# A nanobody against a bacterial DJ-1/PfpI family protein

Target, a DJ-1/PfpI family protein: MPNESILLLPGGQGTRALVNDSEFILRLKECVLASKFCLSVCTGSALIARTGELDGLRATSNKRSLKWVKSCGLVVKWQECARWVRTGKFYTALGVAAGMDMALGFISDHFGKELAQKIANETEYNWQKSSKIDKFAKNYGY

Starting nanobody, numbered sequentially rather than by an antibody scheme: EVQLVESGGGLVQAGGSLRLSCVASGITISNIQLAWYRQPPGNERDWVATIYREKTIYADSVKGRFTVSRDNAKNTLYLQMNSLEPEDTATYYCWDNKNLIWGQGTLVTVSS

Here is the predicted structure of the unmutated complex.
Amino acid sequence: MPNESILLLPGGQGTRALVNDSEFILRLKECVLASKFCLSVCTGSALIARTGELDGLRATSNKRSLKWVKSCGLVVKWQECARWVRTGKFYTALGVAAGMDMALGFISDHFGKELAQKIANETEYNWQKSSKIDKFAKNYGY
Amino acid sequence: EVQLVESGGGLVQAGGSLRLSCVASGITISNIQLAWYRQPPGNERDWVATIYREKTIYADSVKGRFTVSRDNAKNTLYLQMNSLEPEDTATYYCWDNKNLIWGQGTLVTVSS
């Protein structure tokens, strides 16, 4: 695994089976350790949590499945109201819309705010720059 | 070598109770996240309950009927199952989240 890689974990229905597959999780852990940055969307953060590499760190996930996600890493500091979270090399986002904001946040962090804003403008995307406000969290009891 | 050995499964009538045990060897369980999963016949393995220190969390389908606990002196994880229903029929597995290992499973059959 190259040390300059970005690992992206998209989540989805397959994560329910993959978190139970010890060989897959051991291989994933190797990839997580080798990657320069690790980004997840939706339930993809459950996979990272299962490797132990989010233990004690702040992260977020899909709010609809959050109880199950917590079962994959009870010691992770799950941010129940956040749209996305950066902790060190990890970026975790609750879903597709927050994932797009997270991607622009990643670009801003590593390539500059000016480029991130230019991309948002050229795609006519209304970039929500705050990672901490999930207006829909209370719909799921958060 | 780390091993998890489940026991306590068997045949029980609906409404009954069973207590499952998972004895760990090769590790000390006191500061490890442990969980129970179950695999109904012909289905995928489903999460049941997780414990880490004093924290517990349960799947909605078992909350209020099942209790996960552990005895650190005996290095054993327990699942107390009350008010059993035929839908609880499954092979029950314990899971060690630190070493990423499963036990061999113990079969629970709930008859109507």

All structures and outcomes here are computed rather than measured, so real binding may differ.

## The CDR2 region

Round 1. The nanobody's Ile51 only grazes the target's Leu74. Is I51F predicted to give the target a stronger partner than the starting design?

Prediction: No, a weaker one. The variant has no reliable binding pose. So marginal a contact hardly explains this, but the bulky ring may disturb the shape of CDR2.

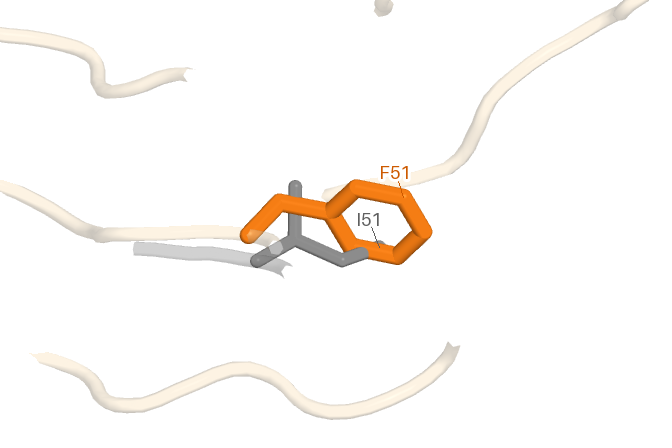
The site of I51F, with no target residue near enough to draw; close-ups show old side chains in gray, new ones in orange and target residues in blue. Each close-up shows one of several predicted models, with close polar atoms joined by dashes; a bond that most other predictions lack is treated as absent in the text.

Round 2. Binder Ile57 rests against the target's Lys67, Lys70 and Leu74. In the model, does I57V help, hurt or make no difference?

Prediction: It hurts badly, and no convincing pose emerges. Valine is one carbon shorter and may fail to reach the greasy surface formed by the leucine and the lysine stems.

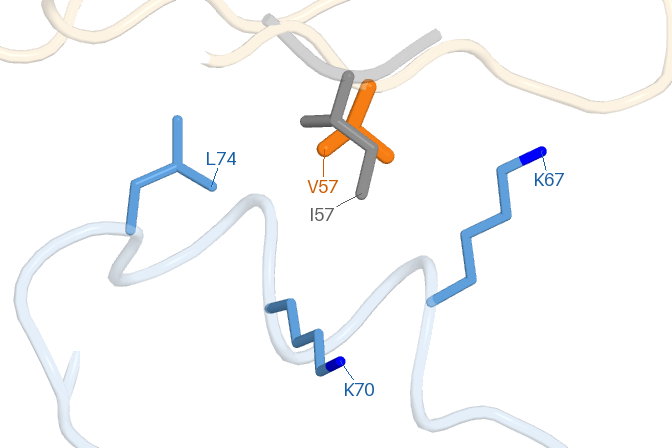
I57V beside target Lys67, Lys70 and Leu74.

## Around the target's Arg50 and Leu74

Round 3. In CDR3, Asn97 hydrogen-bonds to the target's Arg50. What happens to predicted binding if we go with N97F?

Prediction: It is roughly unchanged, and the starting design remains the running best. Phe97 gives up the hydrogen bond and leans on target Cys72, while a bond to the backbone of target Ser71 passes from binder Gln33 to Thr50. New packing probably offsets the lost polar contact.

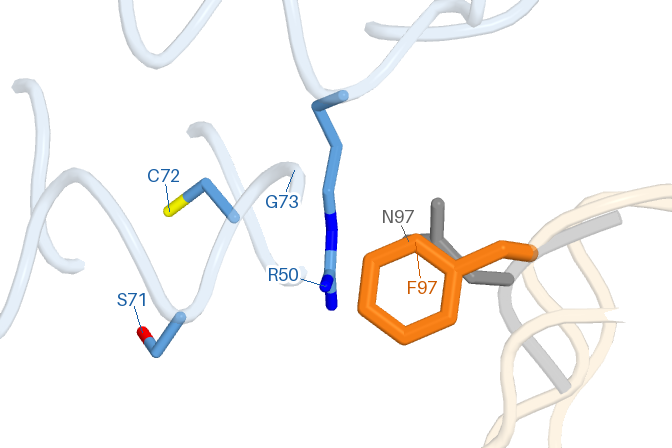
N97F with target Arg50, Ser71, Cys72 and Gly73.

Round 4. Tyr52 of CDR2 lies against the target's Leu74 and Val75. Is the Y52E variant expected to bind worse than the running best?

Prediction: Yes, it is worse, with no dependable pose. A charged carboxylate is probably a poor substitute for a ring over two hydrophobic residues, and the target's nearby Asp55 may repel it.

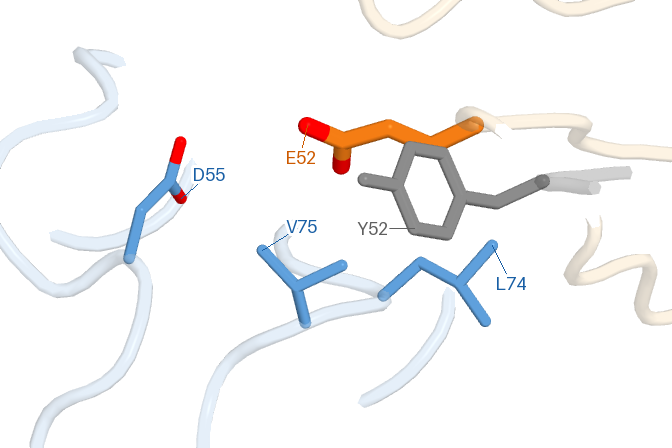
Y52E near target Asp55, Leu74 and Val75.

Round 5. Consider binder Asn97 again, with its hydrogen bond to target Arg50. If N97Q were made, would you expect a stronger or weaker binder?

Prediction: Stronger, and N97Q joins the running best. Gln97 keeps the bond to Arg50, packs against that residue, and adds hydrogen bonds to the target backbone at Ala49 and Cys72. One extra methylene seems to bring the amide within reach of partners that asparagine misses.

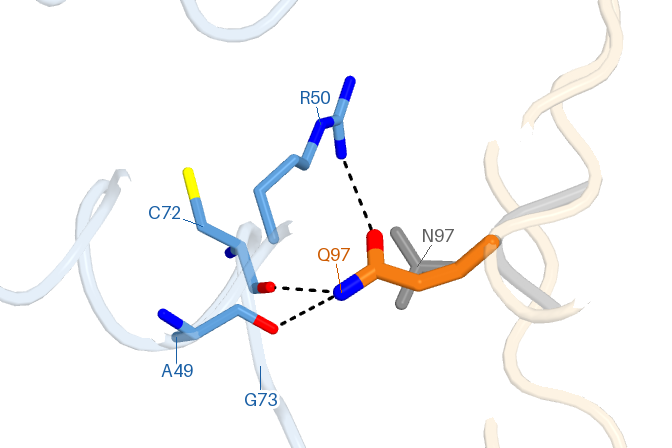
N97Q among target Ala49, Arg50, Cys72 and Gly73.

## Position 57 and the target's Lys70

Round 6. In the running best, binder Ile57 touches target Lys70, Ser71 and Leu74. Is it true that I57A would leave modelled binding unaffected?

Prediction: No, binding drops sharply and the pose becomes uncertain. As with valine, a smaller side chain likely leaves this patch uncovered.

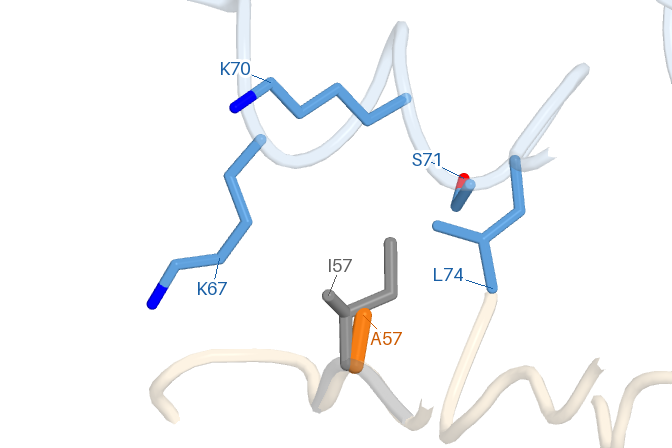
The I57A variant laid onto the earlier design's pose, with target Lys67, Lys70, Ser71 and Leu74.

Round 7. Starting from the same Ile57 contacts, could I57K give the target a stronger predicted partner than the running best?

Prediction: No, a much weaker one, again without a credible pose. Lysine has ample length, but it brings a positive charge toward the target's Lys67 and Lys70, which plausibly repel it.

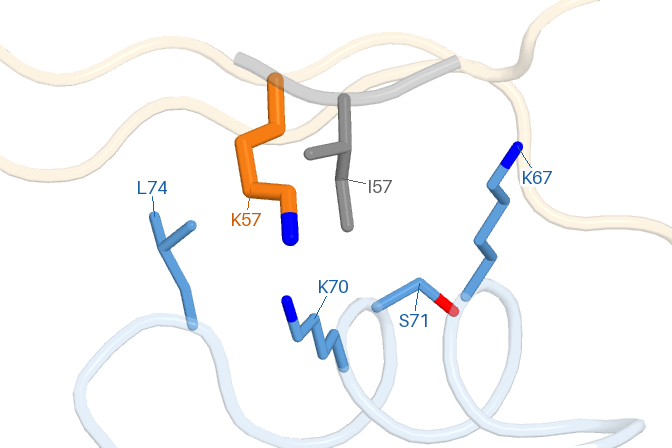
I57K beside target Lys67, Lys70, Ser71 and Leu74.

## CDR3 and the edge of CDR2

Round 8. Trp95 of CDR3 packs against the target's Arg50. How would you rate the computed effect of W95D: helpful, harmful or neutral?

Prediction: Very harmful, and the model cannot place the nanobody with confidence. Aspartate could in principle pair with arginine, but the broad indole surface appears to matter more than an opposite charge.

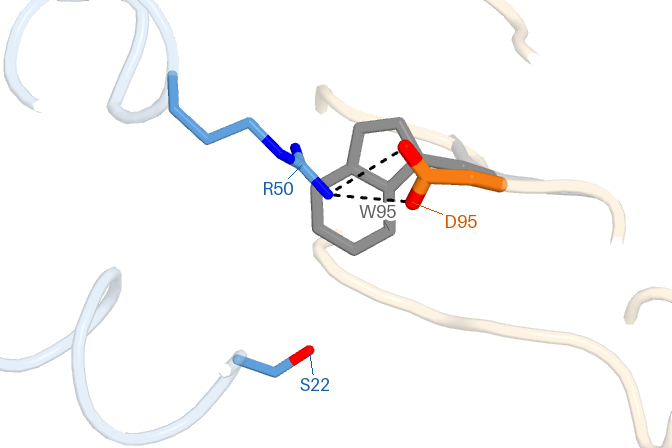
W95D with target Ser22 and Arg50.

Round 9. Leu100 of CDR3 contacts target Ile25 and Leu26, and its backbone hydrogen-bonds to target Ser22. What happens to modelled binding with L100F?

Prediction: It gets much weaker. Phe100 keeps those contacts and also reaches target Lys29 and Thr51. However, binder Arg45 loses its backbone bond to target Asn20, and binder Lys55 leaves target Leu74. The ring may be too large, shifting the nanobody and costing more elsewhere than it gains locally.

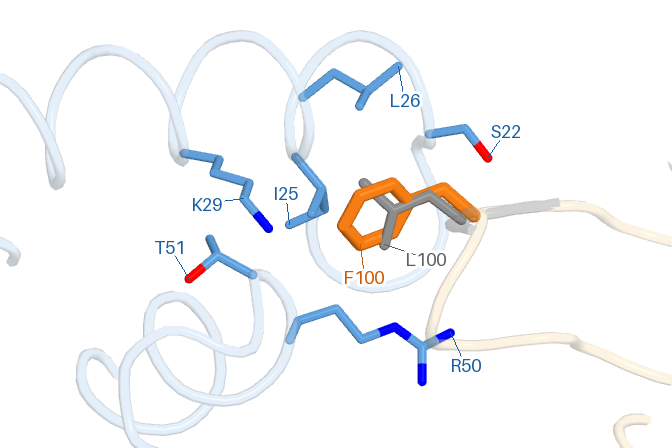
L100F among target Ser22, Ile25, Leu26, Lys29, Arg50 and Thr51.

Round 10. Binder Tyr58 makes only glancing contact with target Lys67. Is the Y58S variant predicted to bind worse than the running best?

Prediction: Yes, it is worse. The backbone of Ser58 gains a hydrogen bond to Lys67, but binder Lys55 loses its contact with target Leu74. The missing ring may have helped support CDR2.

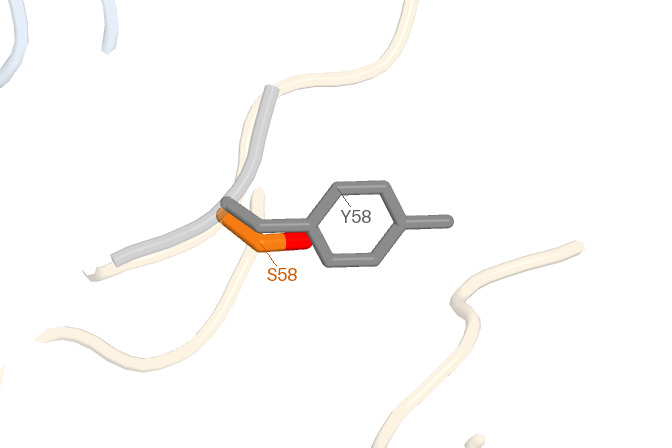
The site of Y58S, with no target residue close enough to draw.

Round 11. Binder Leu100 still touches target Ile25 and Leu26, with a backbone bond to Ser22. With L100I, would you expect a stronger or weaker binder?

Prediction: Stronger, so the running best now carries N97Q/L100I. Ile100 loses the backbone bond but packs against all three residues, and binder Trp95 now touches Ser22 too. Isoleucine has leucine's volume with an earlier branch, so the gain probably comes from a closer fit without phenylalanine's bulk.

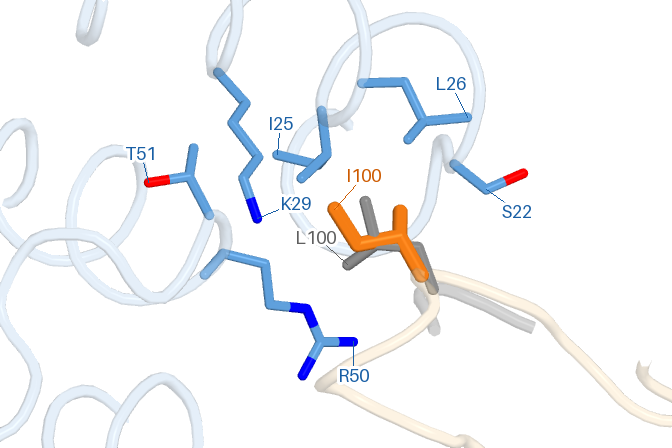
L100I among target Ser22, Ile25, Leu26, Lys29, Arg50 and Thr51.

## Positions 51, 95, 57 and 58

Round 12. Binder Ile51 lightly brushes target Leu74. Is it true that I51P would leave predicted binding unaffected?

Prediction: No, binding falls steeply. Pro51 makes no lasting target contact. Although binder Gln97 gains a bond to the backbone of target Arg50, binder Gln33 loses its backbone partners at target Ser71 and Leu74 and its packing on Gly73. Proline may distort the strand and displace neighboring Gln33. Together with I51F, this suggests a structural role for Ile51.

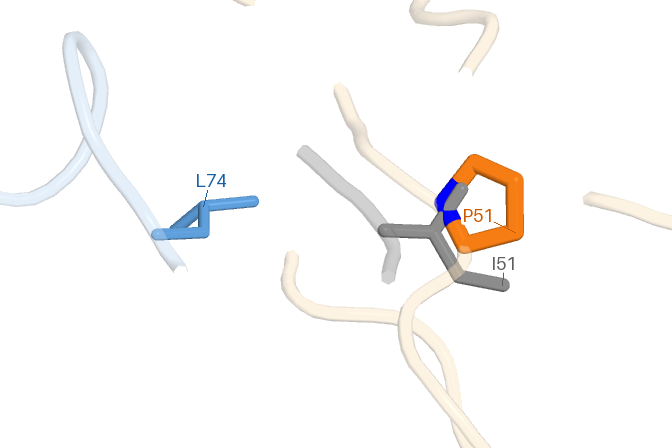
I51P near target Leu74.

Round 13. Binder Trp95 now rests on target Ser22 and Arg50. Does W95E give the target a stronger partner in the model?

Prediction: No, a far weaker one, with no trustworthy pose. Glutamate reaches further than aspartate, yet neither acid seems able to replace the ring's packing.

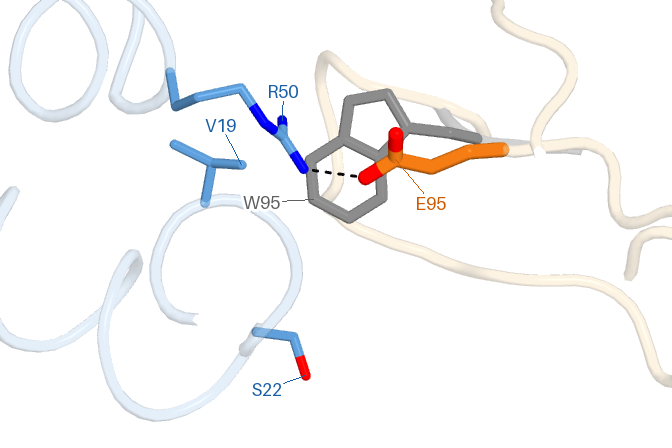
W95E with target Val19, Ser22 and Arg50.

Round 14. Binder Ile57 sits against target Lys70, Ser71 and Leu74. Would you rate I57L as helpful, harmful or neutral for computed binding?

Prediction: Neutral, so Ile57 stays. Leu57 keeps all three contacts and adds target Lys67. Alongside the valine, alanine and lysine results, this suggests that sufficient nonpolar bulk matters more here than exact branching.

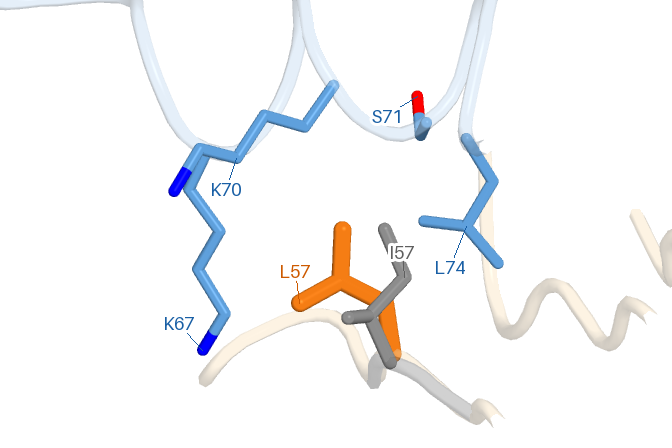
I57L beside target Lys67, Lys70, Ser71 and Leu74.

Round 15. Binder Tyr58 is barely in contact with target Lys67. What happens to predicted binding if we go with Y58F?

Prediction: Nothing much, and Tyr58 is kept. Phe58 forms the same backbone bond to Lys67 as serine did, so that bond cannot explain their different outcomes. The ring appears useful and its hydroxyl dispensable.

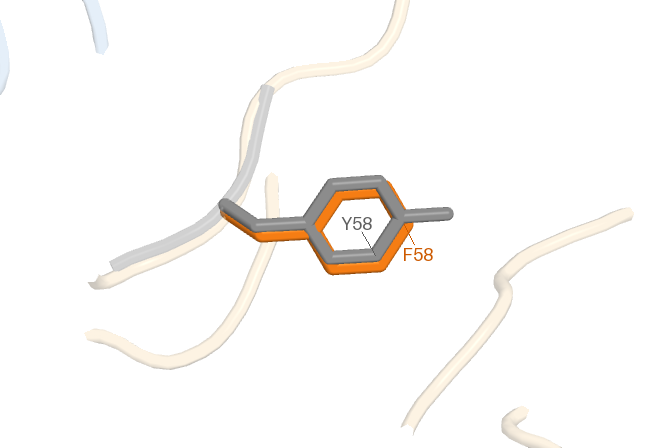
The site of Y58F, with no target residue close enough to draw.

## What the target wants from a binder

The best design overall carries N97Q/L100I. It is predicted to bind far better than the start, with moderate confidence in the modelled interface.

Final nanobody: EVQLVESGGGLVQAGGSLRLSCVASGITISNIQLAWYRQPPGNERDWVATIYREKTIYADSVKGRFTVSRDNAKNTLYLQMNSLEPEDTATYYCWDQKNIIWGQGTLVTVSS

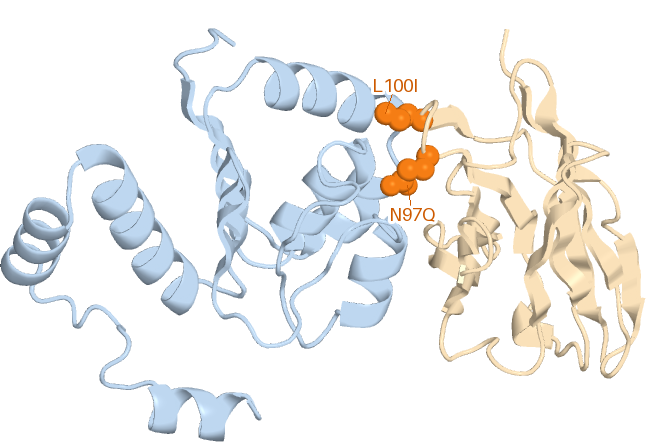
The final complex, with the target in pale blue, the binder in pale orange and the side chains changed from the start as orange spheres.

In CDR3, the predictions favor Trp95 against target Ser22 and Arg50, a glutamine at 97 long enough to bond with Arg50 and the nearby target backbone, and a compact isoleucine at 100 against target Ser22, Ile25 and Leu26.

In CDR2, they favor nonpolar cover for the target's Leu74 region, supplied by the ring of Tyr52 and by isoleucine or leucine at 57. Ile51 and an aromatic residue at 58 seem to give support despite little direct contact.

Other modelled contacts were never tested by mutation. Binder Gln33 bonds to the target backbone at Ser71 and Leu74, while in the framework Tyr37 meets target Arg50, Arg45 and Trp102 meet target Asn20, and Trp47 and Asp60 meet target Lys67.

The predictions argue against acids at binder positions 52 and 95, small or positive residues at 57, serine at 58, proline at 51, and phenylalanine at 51 or 100. They favor a close fit that preserves the rest of the interface over simply adding bulk or charge.